Engineer: The target is a bacterial DUF4160 domain-containing protein: MPSLLRWRGYRFFFYSADGWEPPHIHVVKDGKEAKIWLNDLNLAINLGYSAKELNEIIRKTREERDIFLEAWHDYFAN

The starting binder is a nanobody: QVQLQESGGGLVQAGGSLRLSCTTSGRTSDILLMSWFRQAPGEEREFVGAILRKSGRTYYADSVKGRFTISRDNAKNTFYLQMNSLKTEDTAVYYCAALVIEYSGGKSLAEYWGQGTQVTVSS

Backbone model:
Amino acid sequence: MPSLLRWRGYRFFFYSADGWEPPHIHVVKDGKEAKIWLNDLNLAINLGYSAKELNEIIRKTREERDIFLEAWHDYFAN
Amino acid sequence: QVQLQESGGGLVQAGGSLRLSCTTSGRTSDILLMSWFRQAPGEEREFVGAILRKSGRTYYADSVKGRFTISRDNAKNTFYLQMNSLKTEDTAVYYCAALVIEYSGGKSLAEYWGQGTQVTVSS
């Protein structure tokens, strides 16, 4: 999976087949995974992250939200 | 296919500046973004920064914000990393990478890497 960002061991990416869903980002590290909706920063999936880790991930996602949205729309919107 | 070639690495004193280049060739119009990464011996490859092809917007790792700047020259198919106020901890092999939209067999993203250029910052 190509990554938009690697930060503190986290990989931030979206799947190429996910264009039918609202914009979101997947975040993986050490077998753990989160899915975060980019429009409202709400958590869609948490597989293994602690609350401290999720807070860190959501803060970084908020910081880079506009970049992730631009990449999403560039890829999926033709 | 996209090919990437870094250049501009070398030895520089702490506090100094260096500019790296990444020359792209092939299907460069399908590039979604270009990134710089770095890797010190024994460490994992670390994200440095990126530039979105269409908008030219940039974003950076916290460790380099305010010191490093990514830019591009579309006429030369070249992306740059301007590194100012260099520190010994910036010593690493620097890689450029491209995230490319590919259409064969359906739409997908592919990742291409340059071969790297060594930057050594001495005290």

How does it sit, numbering each chain sequentially?

Analyst: CDR3 meets target P2, F14 and Y75. CDR2 lies along the target helix carrying I67, E70 and D74, while framework F37 and F47 cover the strand around target R6. All structures and binding effects here are computed estimates, untested by experiment.

Engineer: What does binder mutation A110→S do?

Analyst: A110, in CDR3, only grazes target P2. The mutant outperforms the start in silico and becomes the parent sequence. Serine grazes P2 just as lightly, so the contacts don't explain the gain.

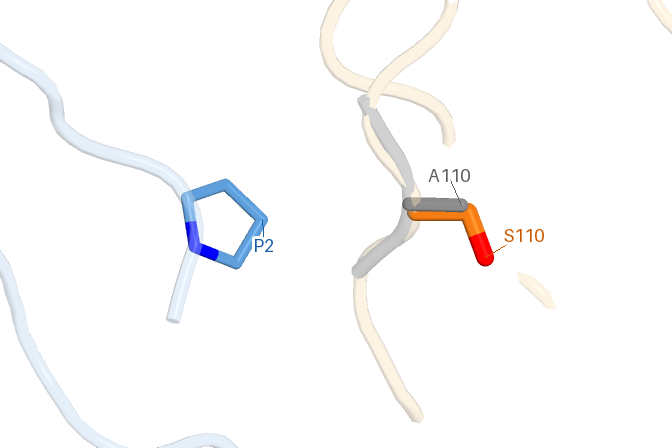
A110→S beside target P2, with the old side chain gray, the new one orange and target residues blue. The close-ups each come from a single predicted structure, whose polar contacts are dashed; the discussion ignores those that don't recur across predictions.

Engineer: What about K107→S?

Analyst: K107, also in CDR3, rests against target Y75 and hydrogen-bonds with it, including to its backbone. Serine underperforms badly in silico, with no reliable pose. It may be too short to replace lysine's contacts.

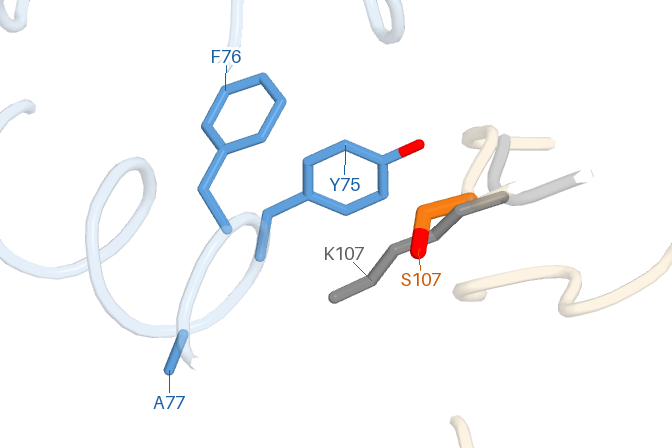
K107→S laid onto the parent pose, near target Y75, F76 and A77.

Engineer: And K107→F with E111→H?

Analyst: K107 holds target Y75, and E111, further along CDR3, touches target P2. The pair falls far below the parent sequence in silico and cannot be placed confidently. Phenylalanine lacks lysine's hydrogen-bonding tip, but either mutation could be responsible.

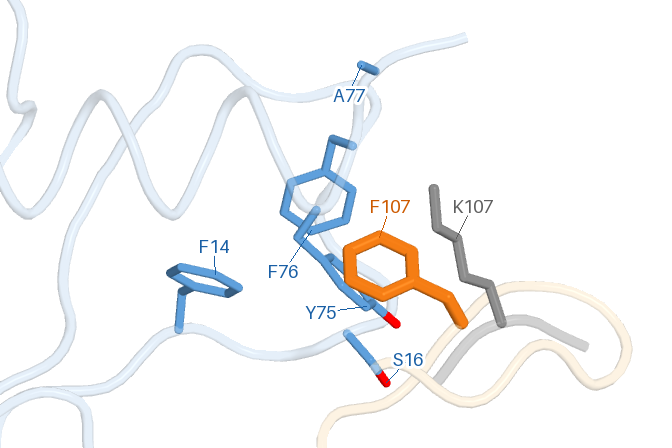
K107→F overlaid on the parent pose, near target F14, S16 and Y75.

Engineer: How does K107→A with S108→I fare?

Analyst: Both original residues hydrogen-bond to target Y75 through their backbones. In silico, this mutant underperforms by a wide margin, and its pose is uncertain. Trimming one side chain and branching the next might disturb that backbone alignment.

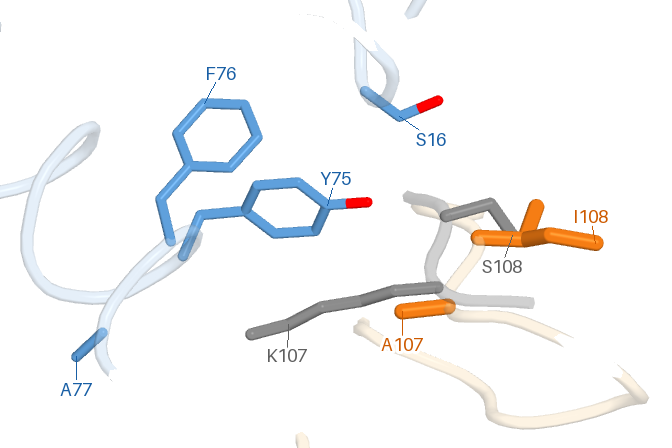
K107→A and S108→I on the parent pose, near target S16, Y75 and F76.

Engineer: And K107→L alone?

Analyst: This replaces the same lysine against target Y75. It heavily underperforms in silico, without a dependable pose. Hydrophobic bulk seems insufficient, suggesting that lysine's reach or charged tip matters.

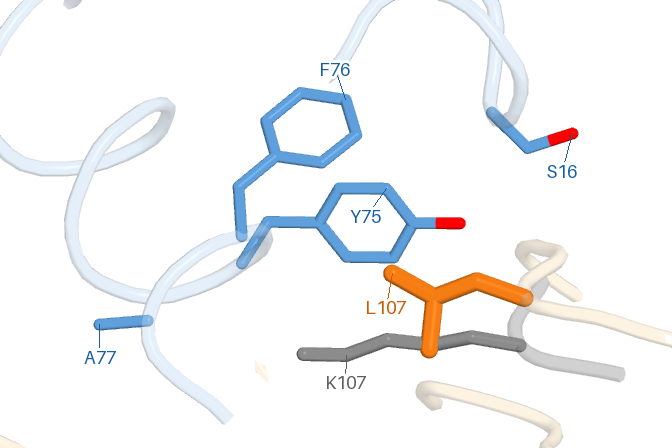
K107→L near target Y75, F76 and A77.

Engineer: What happens with R57→L in CDR2?

Analyst: R57 lies against target I67 and forms a salt bridge with E70. The mutant roughly ties in silico, so the parent sequence stays. Leucine touches both target residues without the bridge. Binder S55 trades its hydrogen bond to target E70 for packing, and binder L32 leaves target A71. The bridge appears dispensable, perhaps because packing compensates.

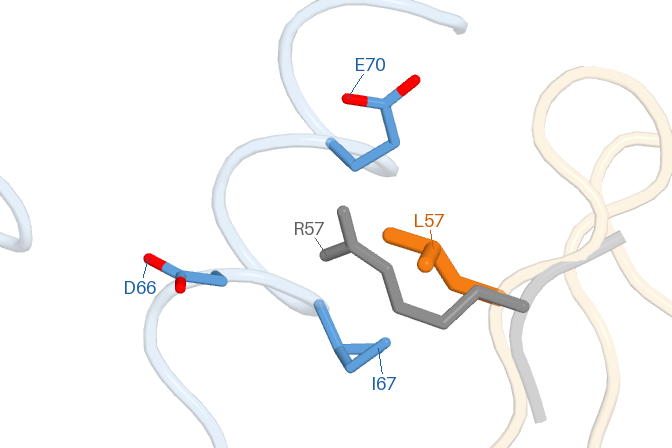
R57→L beside target D66, I67 and E70.

Engineer: What about D30→N with S110→A?

Analyst: D30, in CDR1, has no persistent target contact, and S110 brushes target P2. The combination underperforms in silico. Neither position changes its contacts, although binder D62 loses a like-charge approach to target E63. Undoing the earlier serine gain is a plausible cause, but D30→N isn't isolated.

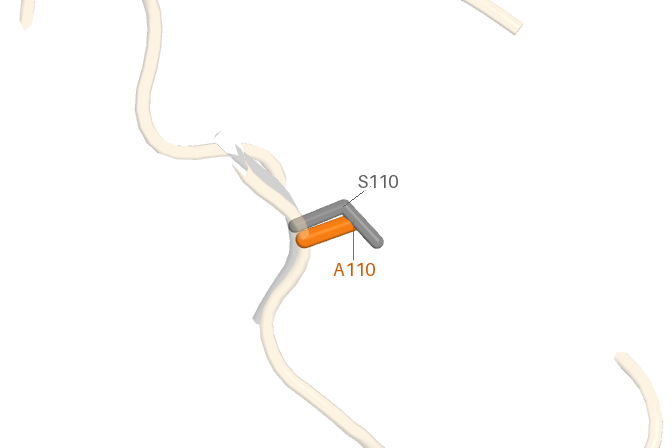
S110→A, with no target residue near enough to draw.

Engineer: And L52→I with R57→E?

Analyst: Both CDR2 residues contact target I67 and E70, the arginine through a salt bridge to E70. The mutant greatly underperforms in silico, and no trustworthy pose emerges. Glutamate may be repelled by the acidic helix, though isoleucine's different branching could also contribute.

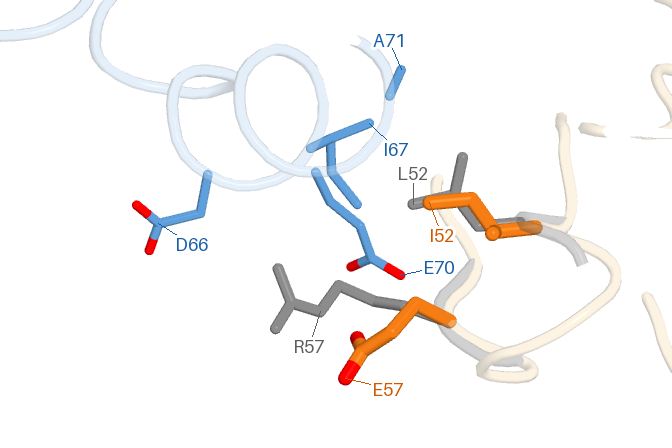
L52→I and R57→E laid onto the parent pose, near target D66, I67 and E70.

Engineer: What does L99→K do?

Analyst: L99, in CDR3, nestles against target P2 and L4 in the parent sequence. Lysine underperforms severely in silico, leaving the pose unresolved. Burying a charge in that nonpolar patch is probably costly.

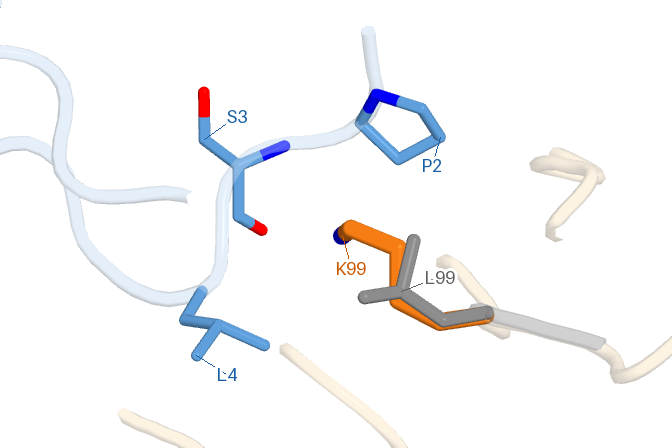
L99→K near target P2, S3 and L4.

Engineer: How about L52→T with T58→P?

Analyst: L52 leans on target I67 and E70, while T58, also in CDR2, makes no lasting contact. This mutant strongly outperforms in silico and becomes the parent sequence, keeping S110.

T52 preserves the packing and adds a hydrogen bond to target E70, while P58 still has no steady partner. In the framework, F37 gains target L5, E44 reaches target R8 and G9, and K65 loses its salt bridge to target E63. Threonine may suit this partly polar surface, and proline may stiffen the binder's backbone, but neither can be credited alone.

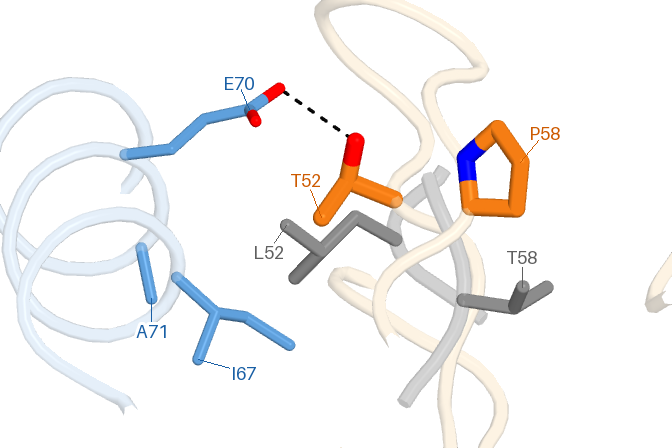
L52→T and T58→P with target I67, E70 and A71.

Engineer: What about R53→K with L109→Y?

Analyst: R53, in CDR2, now forms a salt bridge with target D74. L109, in CDR3, sits among target P2, F14 and Y75. The result is a large underperformance in silico, with no convincing pose. Tyrosine may crowd leucine's site, although the pair doesn't separate the two effects.

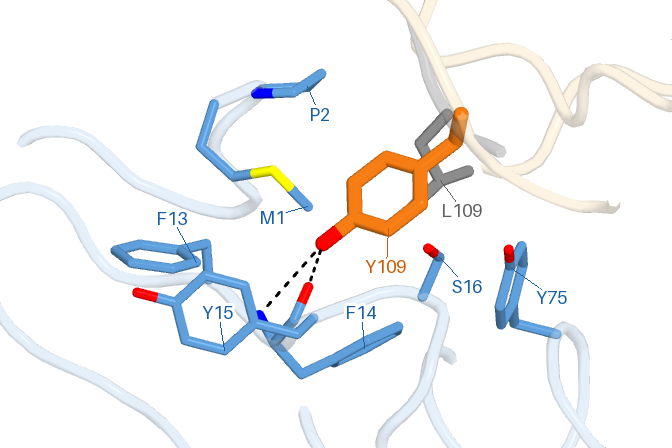
L109→Y among target P2, F14 and Y75.

Engineer: And S110→D?

Analyst: S110 only skims target P2. Aspartate underperforms sharply in silico. It still skims P2, but binder F37 loses target L5, and binder E44 loses target R8 and G9. The charge might shift the loop or the docking angle; the local contact offers no explanation.

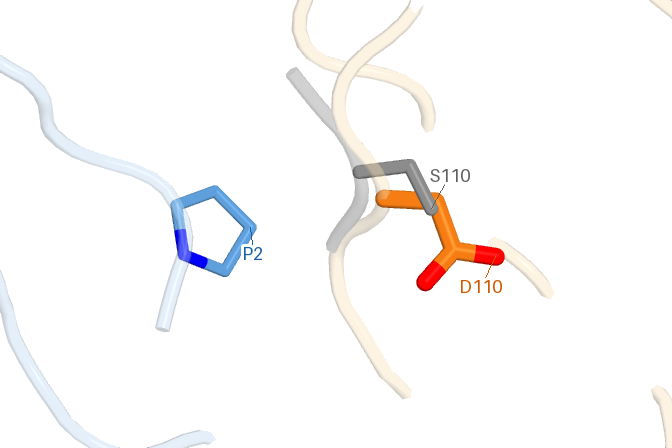
S110→D beside target P2.

Engineer: How does R53→K with K54→R compare?

Analyst: R53 pairs with target D74, and its neighbor K54 touches target E70 and D74. The mutant is about level in silico and isn't kept. K53 loses steady contact while R54 takes over the D74 salt bridge. Binder K107 gains a hydrogen bond to the backbone of target N78, and binder S55 loses its backbone bond to target E70.

Either position can apparently supply the arginine. That also points toward L109→Y in the earlier pair, though R54 may be masking a cost of K53 here.

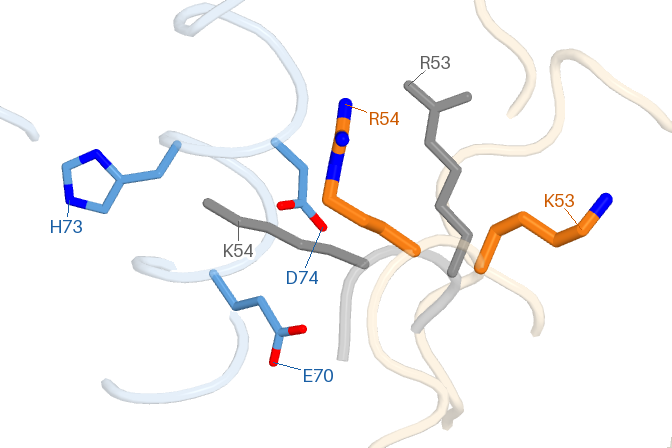
R53→K and K54→R near target E70, H73 and D74.

Engineer: What does I101→F do?

Analyst: I101, in CDR3, presses against target Y75. In silico, phenylalanine trails the parent sequence by a long way and yields no reliable placement. Its ring is possibly too bulky for the space beside Y75.

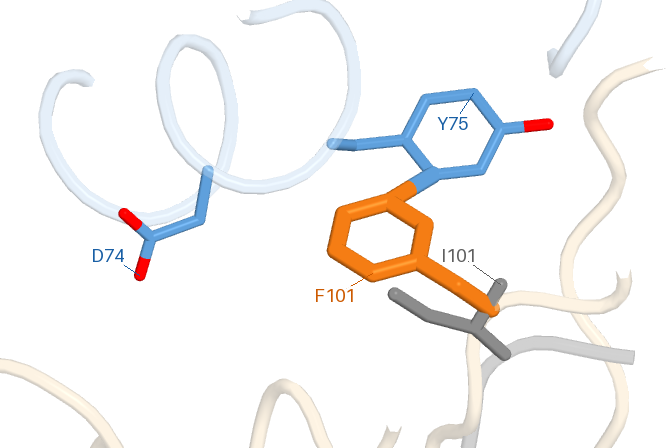
I101→F beside target D74 and Y75.

Engineer: And S104→G?

Analyst: S104, in CDR3, has no stable contact with the target. Performance is essentially unchanged in silico, and the parent sequence stays. Glycine makes no stable contact either, so this side chain probably contributes little.

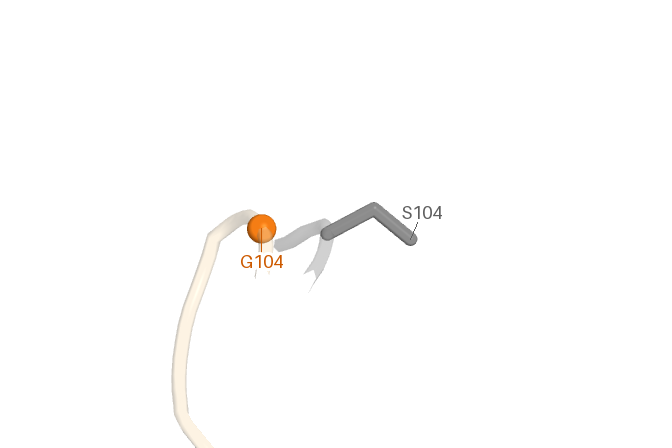
S104→G, with no target residue within drawing range.

Engineer: What about Y59→W?

Analyst: In the parent sequence, CDR2's Y59 lies across target D66 and I67 and hydrogen-bonds to E70. Tryptophan underperforms greatly in silico. It keeps only I67, and the framework contacts from F37 to target L5 and from E44 to target R8 and G9 disappear. Binder E111 gains a hydrogen bond to the backbone of target S3, which apparently cannot offset those losses.

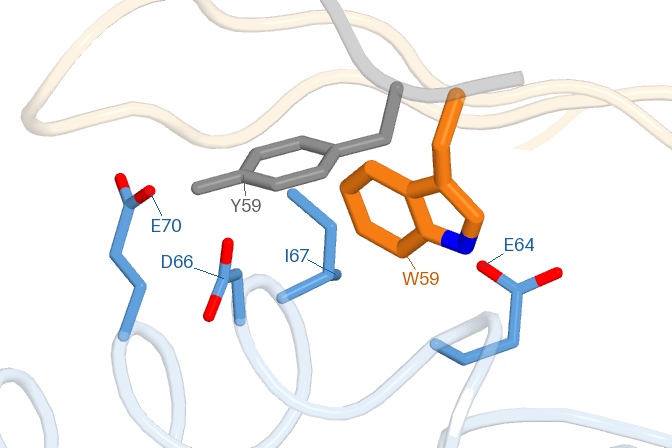
Y59→W near target E64, D66, I67 and E70.

Engineer: And Y59→L?

Analyst: This replaces the same tyrosine on target D66, I67 and E70. Leucine also falls far short in silico. It touches target E64 and I67, but loses the E70 bond and the same framework contacts. Since larger and smaller replacements both suffer, tyrosine's shape and hydroxyl likely help set the binder's orientation.

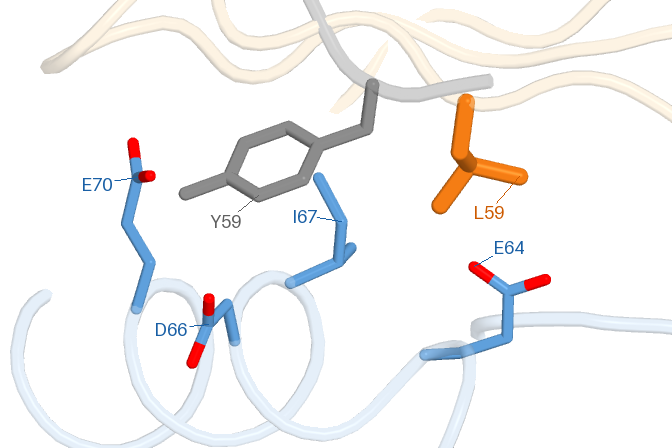
Y59→L near target E64, D66, I67 and E70.

Engineer: Which design is best overall?

Analyst: The one carrying L52→T, T58→P and A110→S: QVQLQESGGGLVQAGGSLRLSCTTSGRTSDILLMSWFRQAPGEEREFVGAITRKSGRPYYADSVKGRFTISRDNAKNTFYLQMNSLKTEDTAVYYCAALVIEYSGGKSLSEYWGQGTQVTVSS

It far outperforms the start in silico, and its predicted interface is moderately confident.

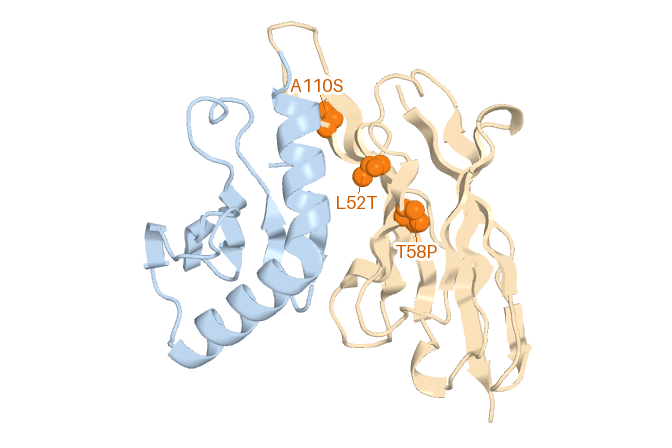
The whole final complex, with the target pale blue, the binder pale orange and the side chains from L52→T, T58→P and A110→S as orange spheres.

Engineer: What does this target want from a binder?

Analyst: Along the target's acidic helix, the predictions favor hydroxyl groups at binder T52, S55 and Y59 bonding to target E70, with T52 supported only together with P58. They also favor an arginine within reach of target D74. Around target P2, L4, F14 and Y75, they favor aliphatic side chains at binder L99, I101 and L109, plus lysine at 107. Serine is preferred at binder 110, and framework F37, E44 and F47 cover the target stretch from L5 to G9.

The predictions argue against replacing binder K107 or Y59, or introducing lysine at 99, aspartate at 110 or phenylalanine at 101. Tyrosine at 109 and glutamate at 57 also look unfavorable, though each appears only alongside another mutation.